How can a nanobody grip a surface that mixes charged and polar helix residues with a loop rich in glycine and proline? This site on a bacterial DUF3223 domain-containing protein poses that problem: covering its polar groups displaces water, a cost that packing and hydrogen bonds must repay.

Target sequence: MPAKPVEIGSLSFARKGDANDFFRDMLYKYELGDKVTSKDAEILTHLMHMHPEATEKIGPGIESFSVRTADYGTRCFWVNRVDGTTEKFSFRACY

Starting nanobody: EVQLVESGGGLVQPGGSLRLSCTTSTSIARIGAMGWYRQAPGKQRELVASIFRSGEIFYADSMKGRFTISRDNARNTVFLEMNNLTTEDTAVYYCNAWLRGGDDRFGFYWGQGTQVTVSS

This is the structural model for those sequences.
């Protein structure tokens, strides 16, 4: 089947690979433990709502996002929730 | 300094309907999304539905088919129409909005909530 565009908020990518490159680049411009900028947080908020487990990941509400390690030491986005809890999510799972 | 004012809560019998409204003090153009969360007694607050600036809508899986979110841009108002209510829908319903990024005022904003009670 032909590649389908990926739409995330105002962003549009011709195919999944382009979106993967974009979010990998976003992820690696931060140091571990960094809170993402307001502009990136807006993009990640759109992305988070596309996750198949969005309801569970968002929980009581999004406060911010951070870059931290995940399983096996990989770099990952984390949602920081309004109740002080956190949860990791894979950007690849969102599209 | 965004204000969100919910209305339309109340007492309703099982099987009944309610329509919630949320009006924002800021221009809808500055809002990336608005939506509804709820918190039942003894439970964690949970997402119900969101409507994005684009018009795209998200519903939590358990709400599909019974709840409808909609928006009136001219009135800066978002609605939640709730049908076929059960006692498990009893909760405080909170309006939520997020401002679009691009300055230090980006953030997620909450109303004070409106009580919905479903009781036989």
């Amino acid at each position: 089947m032909p590649a389908k565009p990926v739409e995330i908020g105002s962003l549009s990518f011709a195919r999944k690979g382009d979106a993967n490159d974009f979010f990998r680049d976003m992820l690696y411009k931060y140091e571990l433990g960094d809170k993402v900028t307001s502009k990136d947080a807006e993009i990640l908020t759109h992305l988070m709502h596309m996750h198949p487990e969005a309801t569970e990941k968002i929980g009581p509400g999004i406060e911010s996002f951070s870059v931290r390690t995940a399983d096996y030491g990989t770099r990952c986005f984390w949602v920081n929730r309004v109740d002080g809890t956190t949860e990791k999510f894979s950007f690849r799972a969102c599209y | 300094e965004v204000q969100l004012v919910e209305s339309g809560g109340g007492l309703v019998q099982p099987g009944g309907s309610l329509r919630l409204s949320c009006t924002t003090s800021t221009s809808i153009a500055r809002i990336g999304a608005m939506g509804w969360y709820r918190q039942a007694p003894g439970k964690q607050r949970e997402l119900v539905a969101s409507i994005f600036r684009s018009g795209e809508i998200f519903y939590a899986d358990s709400m599909k088919g019974r709840f409808t979110i909609s928006r009136d841009n001219a009135r800066n108002t978002v609605f939640l129409e709730m049908n076929n209510l059960t006692t498990e829908d009893t909760a405080v319903y909170y309006c939520n909005a997020w401002l679009r990024g691009g300055d230090d005022r980006f953030g997620f904003y909450w109303g004070q909530g409106t009580q919905v009670t479903v009781s036989s």

All structures here are computed, and each replacement's effect is inferred from the modelled interface rather than measured.

Initially, the binder's framework covers the target loop around Pro60, CDR2 meets target His46 and His49, and CDR3 lies around target Glu42. Each candidate is compared with the parent sequence, the best design so far.

## Candidate 1

Q: What do R100L, G101N and F106V do in CDR3?

A: They are predicted to be deleterious and are dropped. Binder Leu100 packs against target Glu42 but cannot form arginine's salt bridge, and Asn101 loses glycine's backbone hydrogen bond to it. Binder Phe106 covered target Ser38, Ala41 and Glu42, whereas valine reaches only Ser38. A new salt bridge from binder Arg53 to Glu42 apparently cannot compensate.

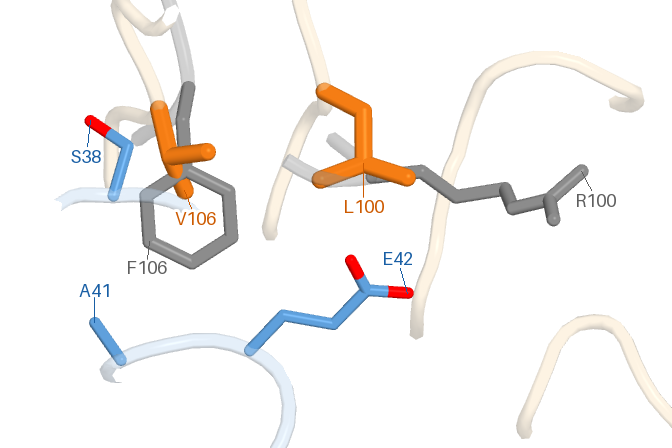
F106V and R100L near target Ser38, Ala41 and Glu42, with old side chains gray, new ones orange and target residues blue. In every panel, a dashed line is a polar contact in that particular model; the text counts only contacts that most of the models share.

## Candidate 2

Q: How does F52Y, adding a hydroxyl in CDR2, fare?

A: It scores far below the parent sequence and is discarded. Binder Phe52 rested against target His46 and His49, but the tyrosine variant cannot be placed reliably. The hydroxyl may lack room or a bonding partner there.

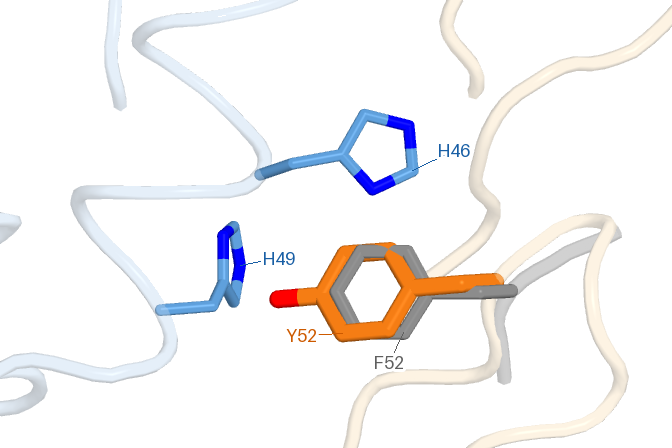
F52Y laid onto the parent's pose, beside target His46 and His49.

## Candidate 3

Q: What follows from S50R and F58Y in CDR2, with R100Y in CDR3?

A: The modelled interface deteriorates sharply, so the parent stays. Binder Ser50 grazed target His49, Phe58 lay against target His49 and Ala54, and Arg100 paired with target Glu42. No dependable pose emerges to show which replacement matters most.

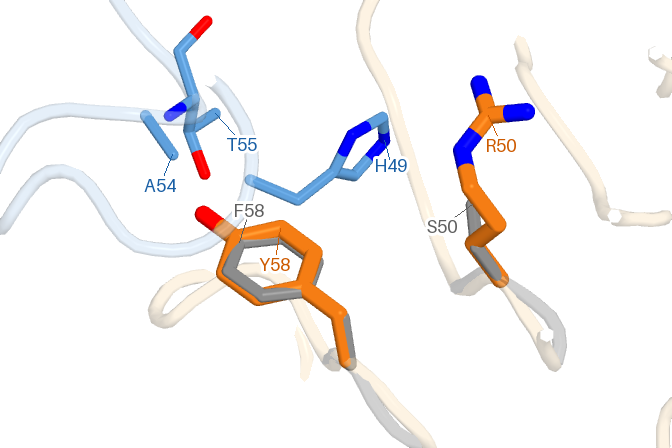
F58Y and S50R overlaid on the parent's pose, near target His49, Ala54 and Thr55.

## Candidate 4

Q: What if F58Y is paired with R100N?

A: The pair comes out behind in the prediction and is dropped. Tyrosine adds polarity to the ring that met target His49 and Ala54, while asparagine removes the charge facing target Glu42. Either could hurt, but the new pose is uncertain.

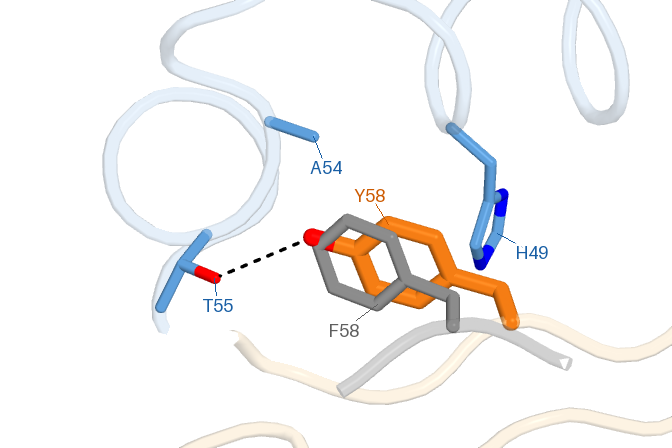
F58Y with target His49, Ala54 and Thr55.

## Candidate 5

Q: What does F58Q do alone?

A: It is predicted to impair binding severely and is rejected. A flexible amide replaces the binder ring that lay on target His49 and Ala54, leaving no trustworthy pose. This suggests that the patch favors a flat, nonpolar partner.

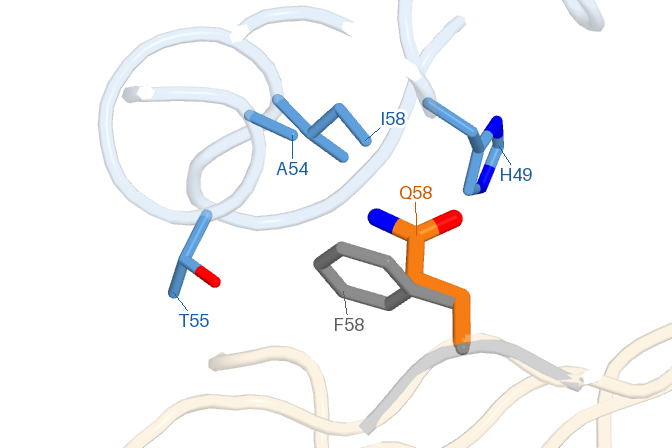
F58Q laid onto the parent's pose, near target His49, Ala54, Thr55 and Ile58.

## Candidate 6

Q: How do I28L and G32Y in CDR1 fare with W98F in CDR3?

A: The modelled interface improves, and all three are carried forward. Binder Tyr32 leans on target Glu42, where glycine had no lasting contact. The smaller ring at binder position 98 trades target Thr45 and His46 for Ala41 and Glu42, while position 28 stays out of contact.

Binder Ser50 and Glu56 gain hydrogen bonds to target His49 and His46 respectively, and Arg100 reaches target Ser38. Meanwhile, binder Gly101 loses its hydrogen bond to Glu42, and Phe106 its packing there. Redistributing aromatic bulk may seat the loops better, though no single replacement can be credited.

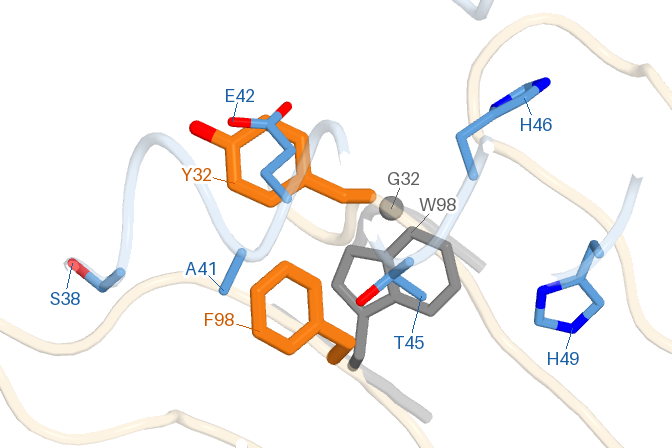
W98F and G32Y among target Ser38, Ala41, Glu42, Thr45, His46 and His49.

## Candidate 7

Q: What comes of F58L in CDR2 with D104H in CDR3?

A: The candidate falls far behind in the prediction and is set aside. Binder Phe58 packed against target His49, while Asp104 only brushed target Ser38. The new arrangement is unresolved, but given F58Q, losing the ring is the likelier cause.

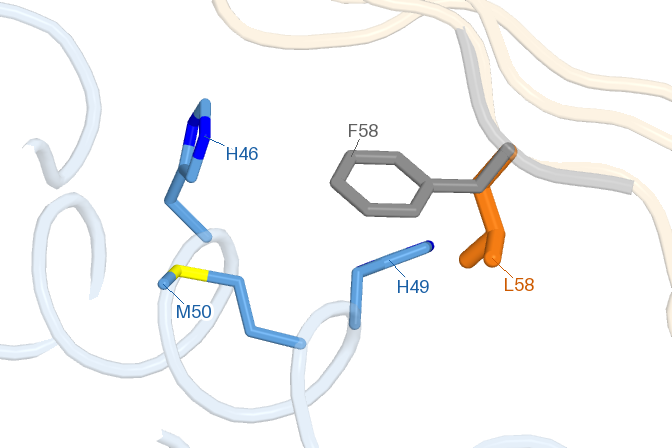
F58L overlaid on the parent's pose, near target His46, His49 and Met50.

## Candidate 8

Q: What about F52Y and E56T in CDR2, plus F108L in CDR3?

A: They are predicted to be strongly deleterious and are not kept. They alter binder Phe52 at the target histidines, Glu56 with its hydrogen bond to target His46, and Phe108 against target Ile62 and Glu63. No reliable pose remains. F52Y could explain this alone, so little is learned about the others.

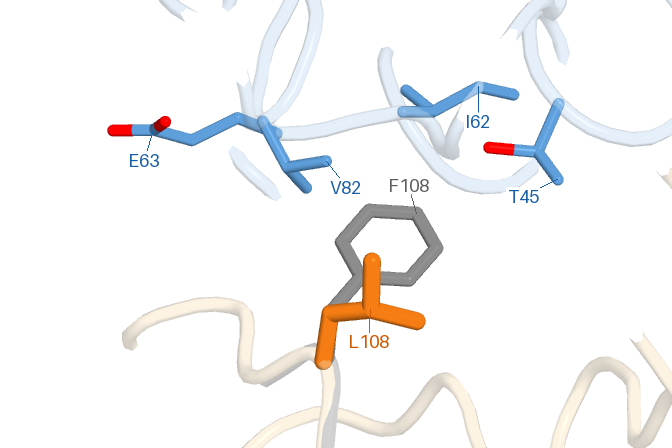
F108L laid onto the parent's pose, near target Thr45, Ile62, Glu63 and Val82.

## Candidate 9

Q: How do F52Q in CDR2 and F106Y in CDR3 fare?

A: They score far below the parent sequence, which stands. Binder Phe52 covered target His46 and His49, and Phe106 met target Ser38, Ala41, Glu63 and Ser64. Added polarity may disrupt either patch, but the complex is too uncertain to say which.

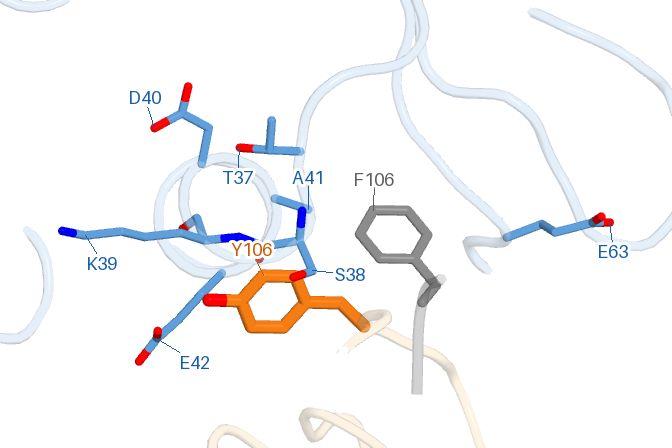
F106Y overlaid on the parent's pose, near target Thr37 through Glu42 and Glu63.

## Candidate 10

Q: What do L28F and A29L in CDR1 do alongside E56Q in CDR2?

A: The modelled interface deteriorates, and none is retained. Binder positions 28 and 29 make no stable contact before or after, and Gln56 keeps the hydrogen bond to target His46 while also packing against it. Binder Arg100 loses its packing with target Ser38 and Lys39, so the cost may be indirect.

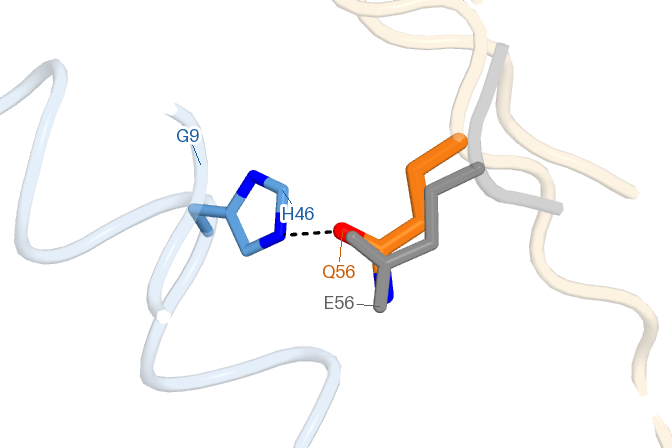
E56Q with target Gly9 and His46.

## Candidate 11

Q: What is the effect of Y32H in CDR1?

A: It is predicted to be neutral, so binder Tyr32 stays. Histidine preserves the packing against target Glu42 and adds a hydrogen bond to it. That bond may merely repay the cost of shedding water.

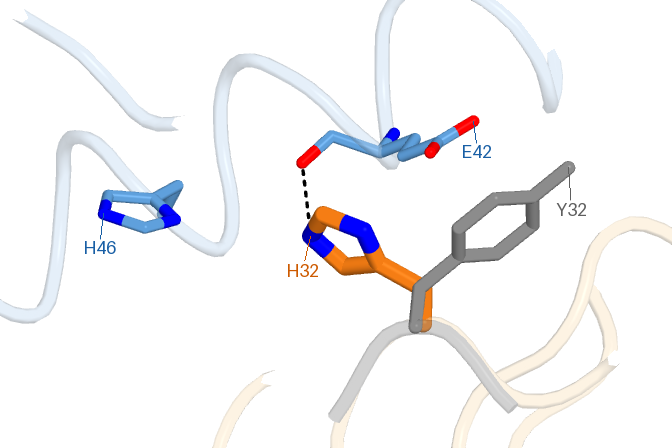
Y32H with target Glu42 and His46.

## Candidate 12

Q: What follows from I57T in CDR2 and R105D in CDR3?

A: The pair comes out ahead in the prediction and joins the parent sequence. Binder position 57 still has no lasting contact, and Asp105 only skims target Ser38, as arginine did. Binder Phe106 gains packing with target Lys35 and Val36, perhaps through a loop shift, but the replaced residues' own contacts do not explain the gain.

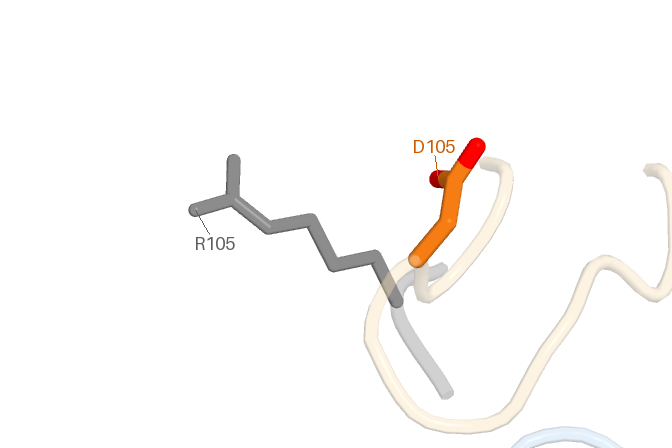
R105D, with no target residue near enough to draw.

## Candidate 13

Q: How do A33L in CDR1 and R53K in CDR2 fare?

A: They score above the parent sequence and are kept. Binder Leu33 lightly touches target Thr45 and His49, where alanine had no steady contact. Yet Lys53 gives up arginine's salt bridge to target Glu42, binder Ser50 loses packing with His49, and Phe106 leaves target Lys35 and Val36. Leucine may fill space, but the contacts offer no clear explanation.

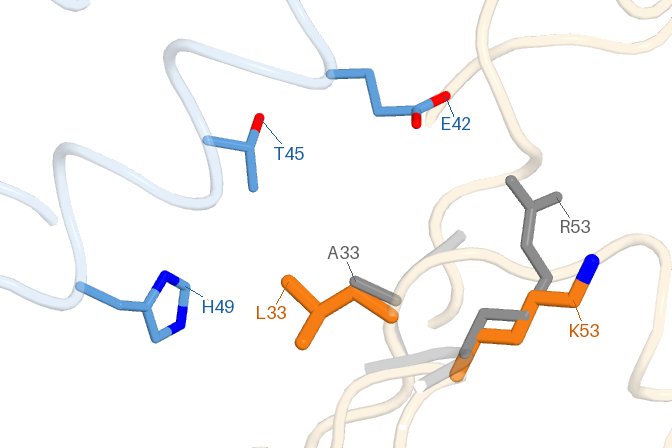
A33L and R53K with target Glu42, Thr45 and His49.

## Candidate 14

Q: What happens when Y32R and G101K add positive charge to CDR1 and CDR3?

A: The prediction is essentially unchanged, and the parent stays. Binder Arg32 forms a salt bridge with target Glu42 but forfeits tyrosine's packing and hydrogen bond with target His46. Binder Lys101 lacks the backbone bond to Glu42 that glycine had regained.

Elsewhere, binder Arg100 gains contacts with target Ser38 and Lys39, while binder Glu56 loses its bond to His46 and Phe98 its packing with target Ala41. Gains and losses plausibly cancel.

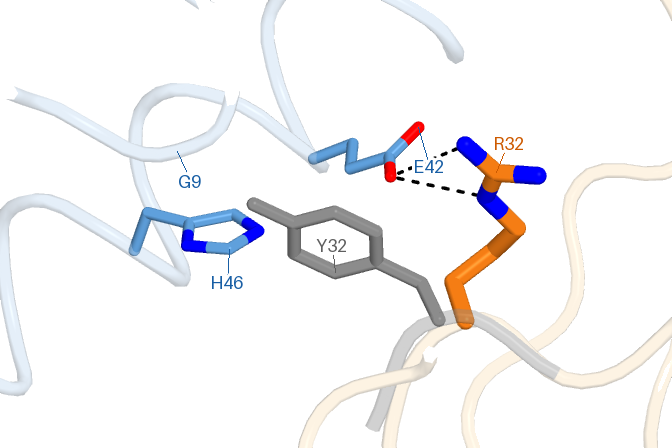
Y32R with target Gly9, Glu42 and His46.

## Candidate 15

Q: What does G101I do alone in CDR3?

A: It is predicted to improve binding and is carried forward. Binder Ile101 loses glycine's backbone hydrogen bond to target Glu42 and makes no persistent contact, but neighboring Arg100 now packs against target Ser38, Lys39 and Glu42. The branched side chain may restrict the loop to a shape that presents Arg100 well.

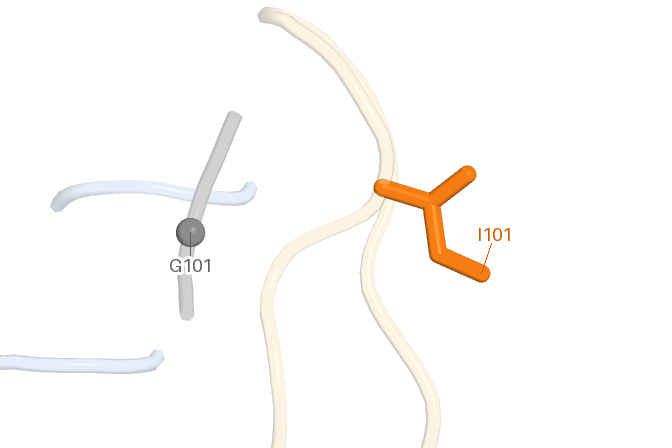
G101I with the old binder laid onto the new pose and no target residue near enough to draw.

## Candidate 16

Q: What comes of Y32W, F58W and F98Y, enlarging an aromatic residue in each CDR?

A: The candidate scores below the parent sequence and is dropped. Binder Trp32 keeps target Glu42 but trades His46 for Thr45. Binder Trp58 bonds to the backbone of target His49 but loses Thr55, and Tyr98 leaves Glu42 to pack against target Ile62 and bond to its backbone.

Binder Leu47 gains target Ile58, but Glu56 loses its bond to His46, and Arg100 its packing with target Ser38 and Glu42. These losses along the helix seem to outweigh the new bonds.

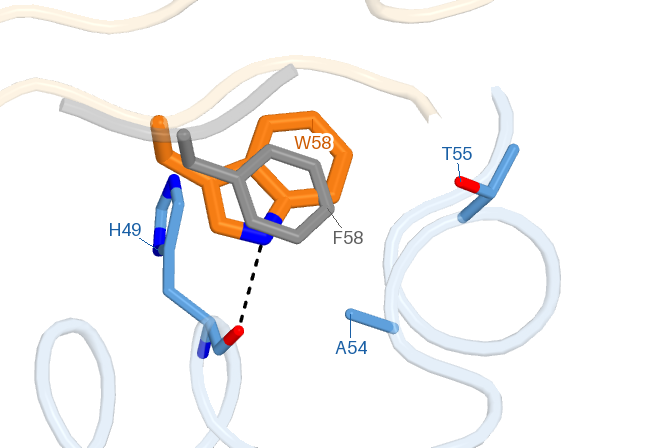
F58W with target His49, Ala54 and Thr55.

## What the target wants

Candidate 15 is best overall, scoring far above the start with a confidently predicted interface. It carries I28L, G32Y, A33L, R53K, I57T, W98F, G101I and R105D.

Final sequence: EVQLVESGGGLVQPGGSLRLSCTTSTSLARIYLMGWYRQAPGKQRELVASIFKSGETFYADSMKGRFTISRDNARNTVFLEMNNLTTEDTAVYYCNAFLRIGDDDFGFYWGQGTQVTVSS

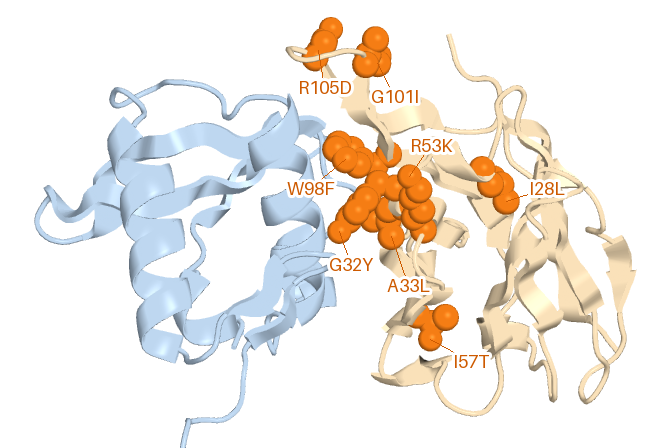
The final complex, with the target pale blue, the binder pale orange and side chains that differ from the start as orange spheres.

The predictions favor phenylalanine at binder positions 52 and 58, against target His46, His49, Ala54 and Thr55, with binder Ser50 and Glu56 hydrogen bonding to the histidines. Around target Glu42, they favor tyrosine or histidine at binder position 32, Phe98, and Arg100 with Ile101 beside it.

Binder Phe106 covers target Thr37, Ala41 and Ser64, and Phe108 covers target Thr45, Ile62 and Glu63, though neither is tested alone. The binder's unvaried framework residues Tyr37, Gln44, Arg45 and Trp110 hold the target loop around Pro60 and Gly61.

The predictions argue most clearly against adding a hydroxyl to binder Phe52 or exchanging the Phe58 ring for an amide. They also discourage choosing replacements just to add hydrogen bonds or salt bridges, and favor keeping the aromatic packing while exploring nearby loop residues that may shape it.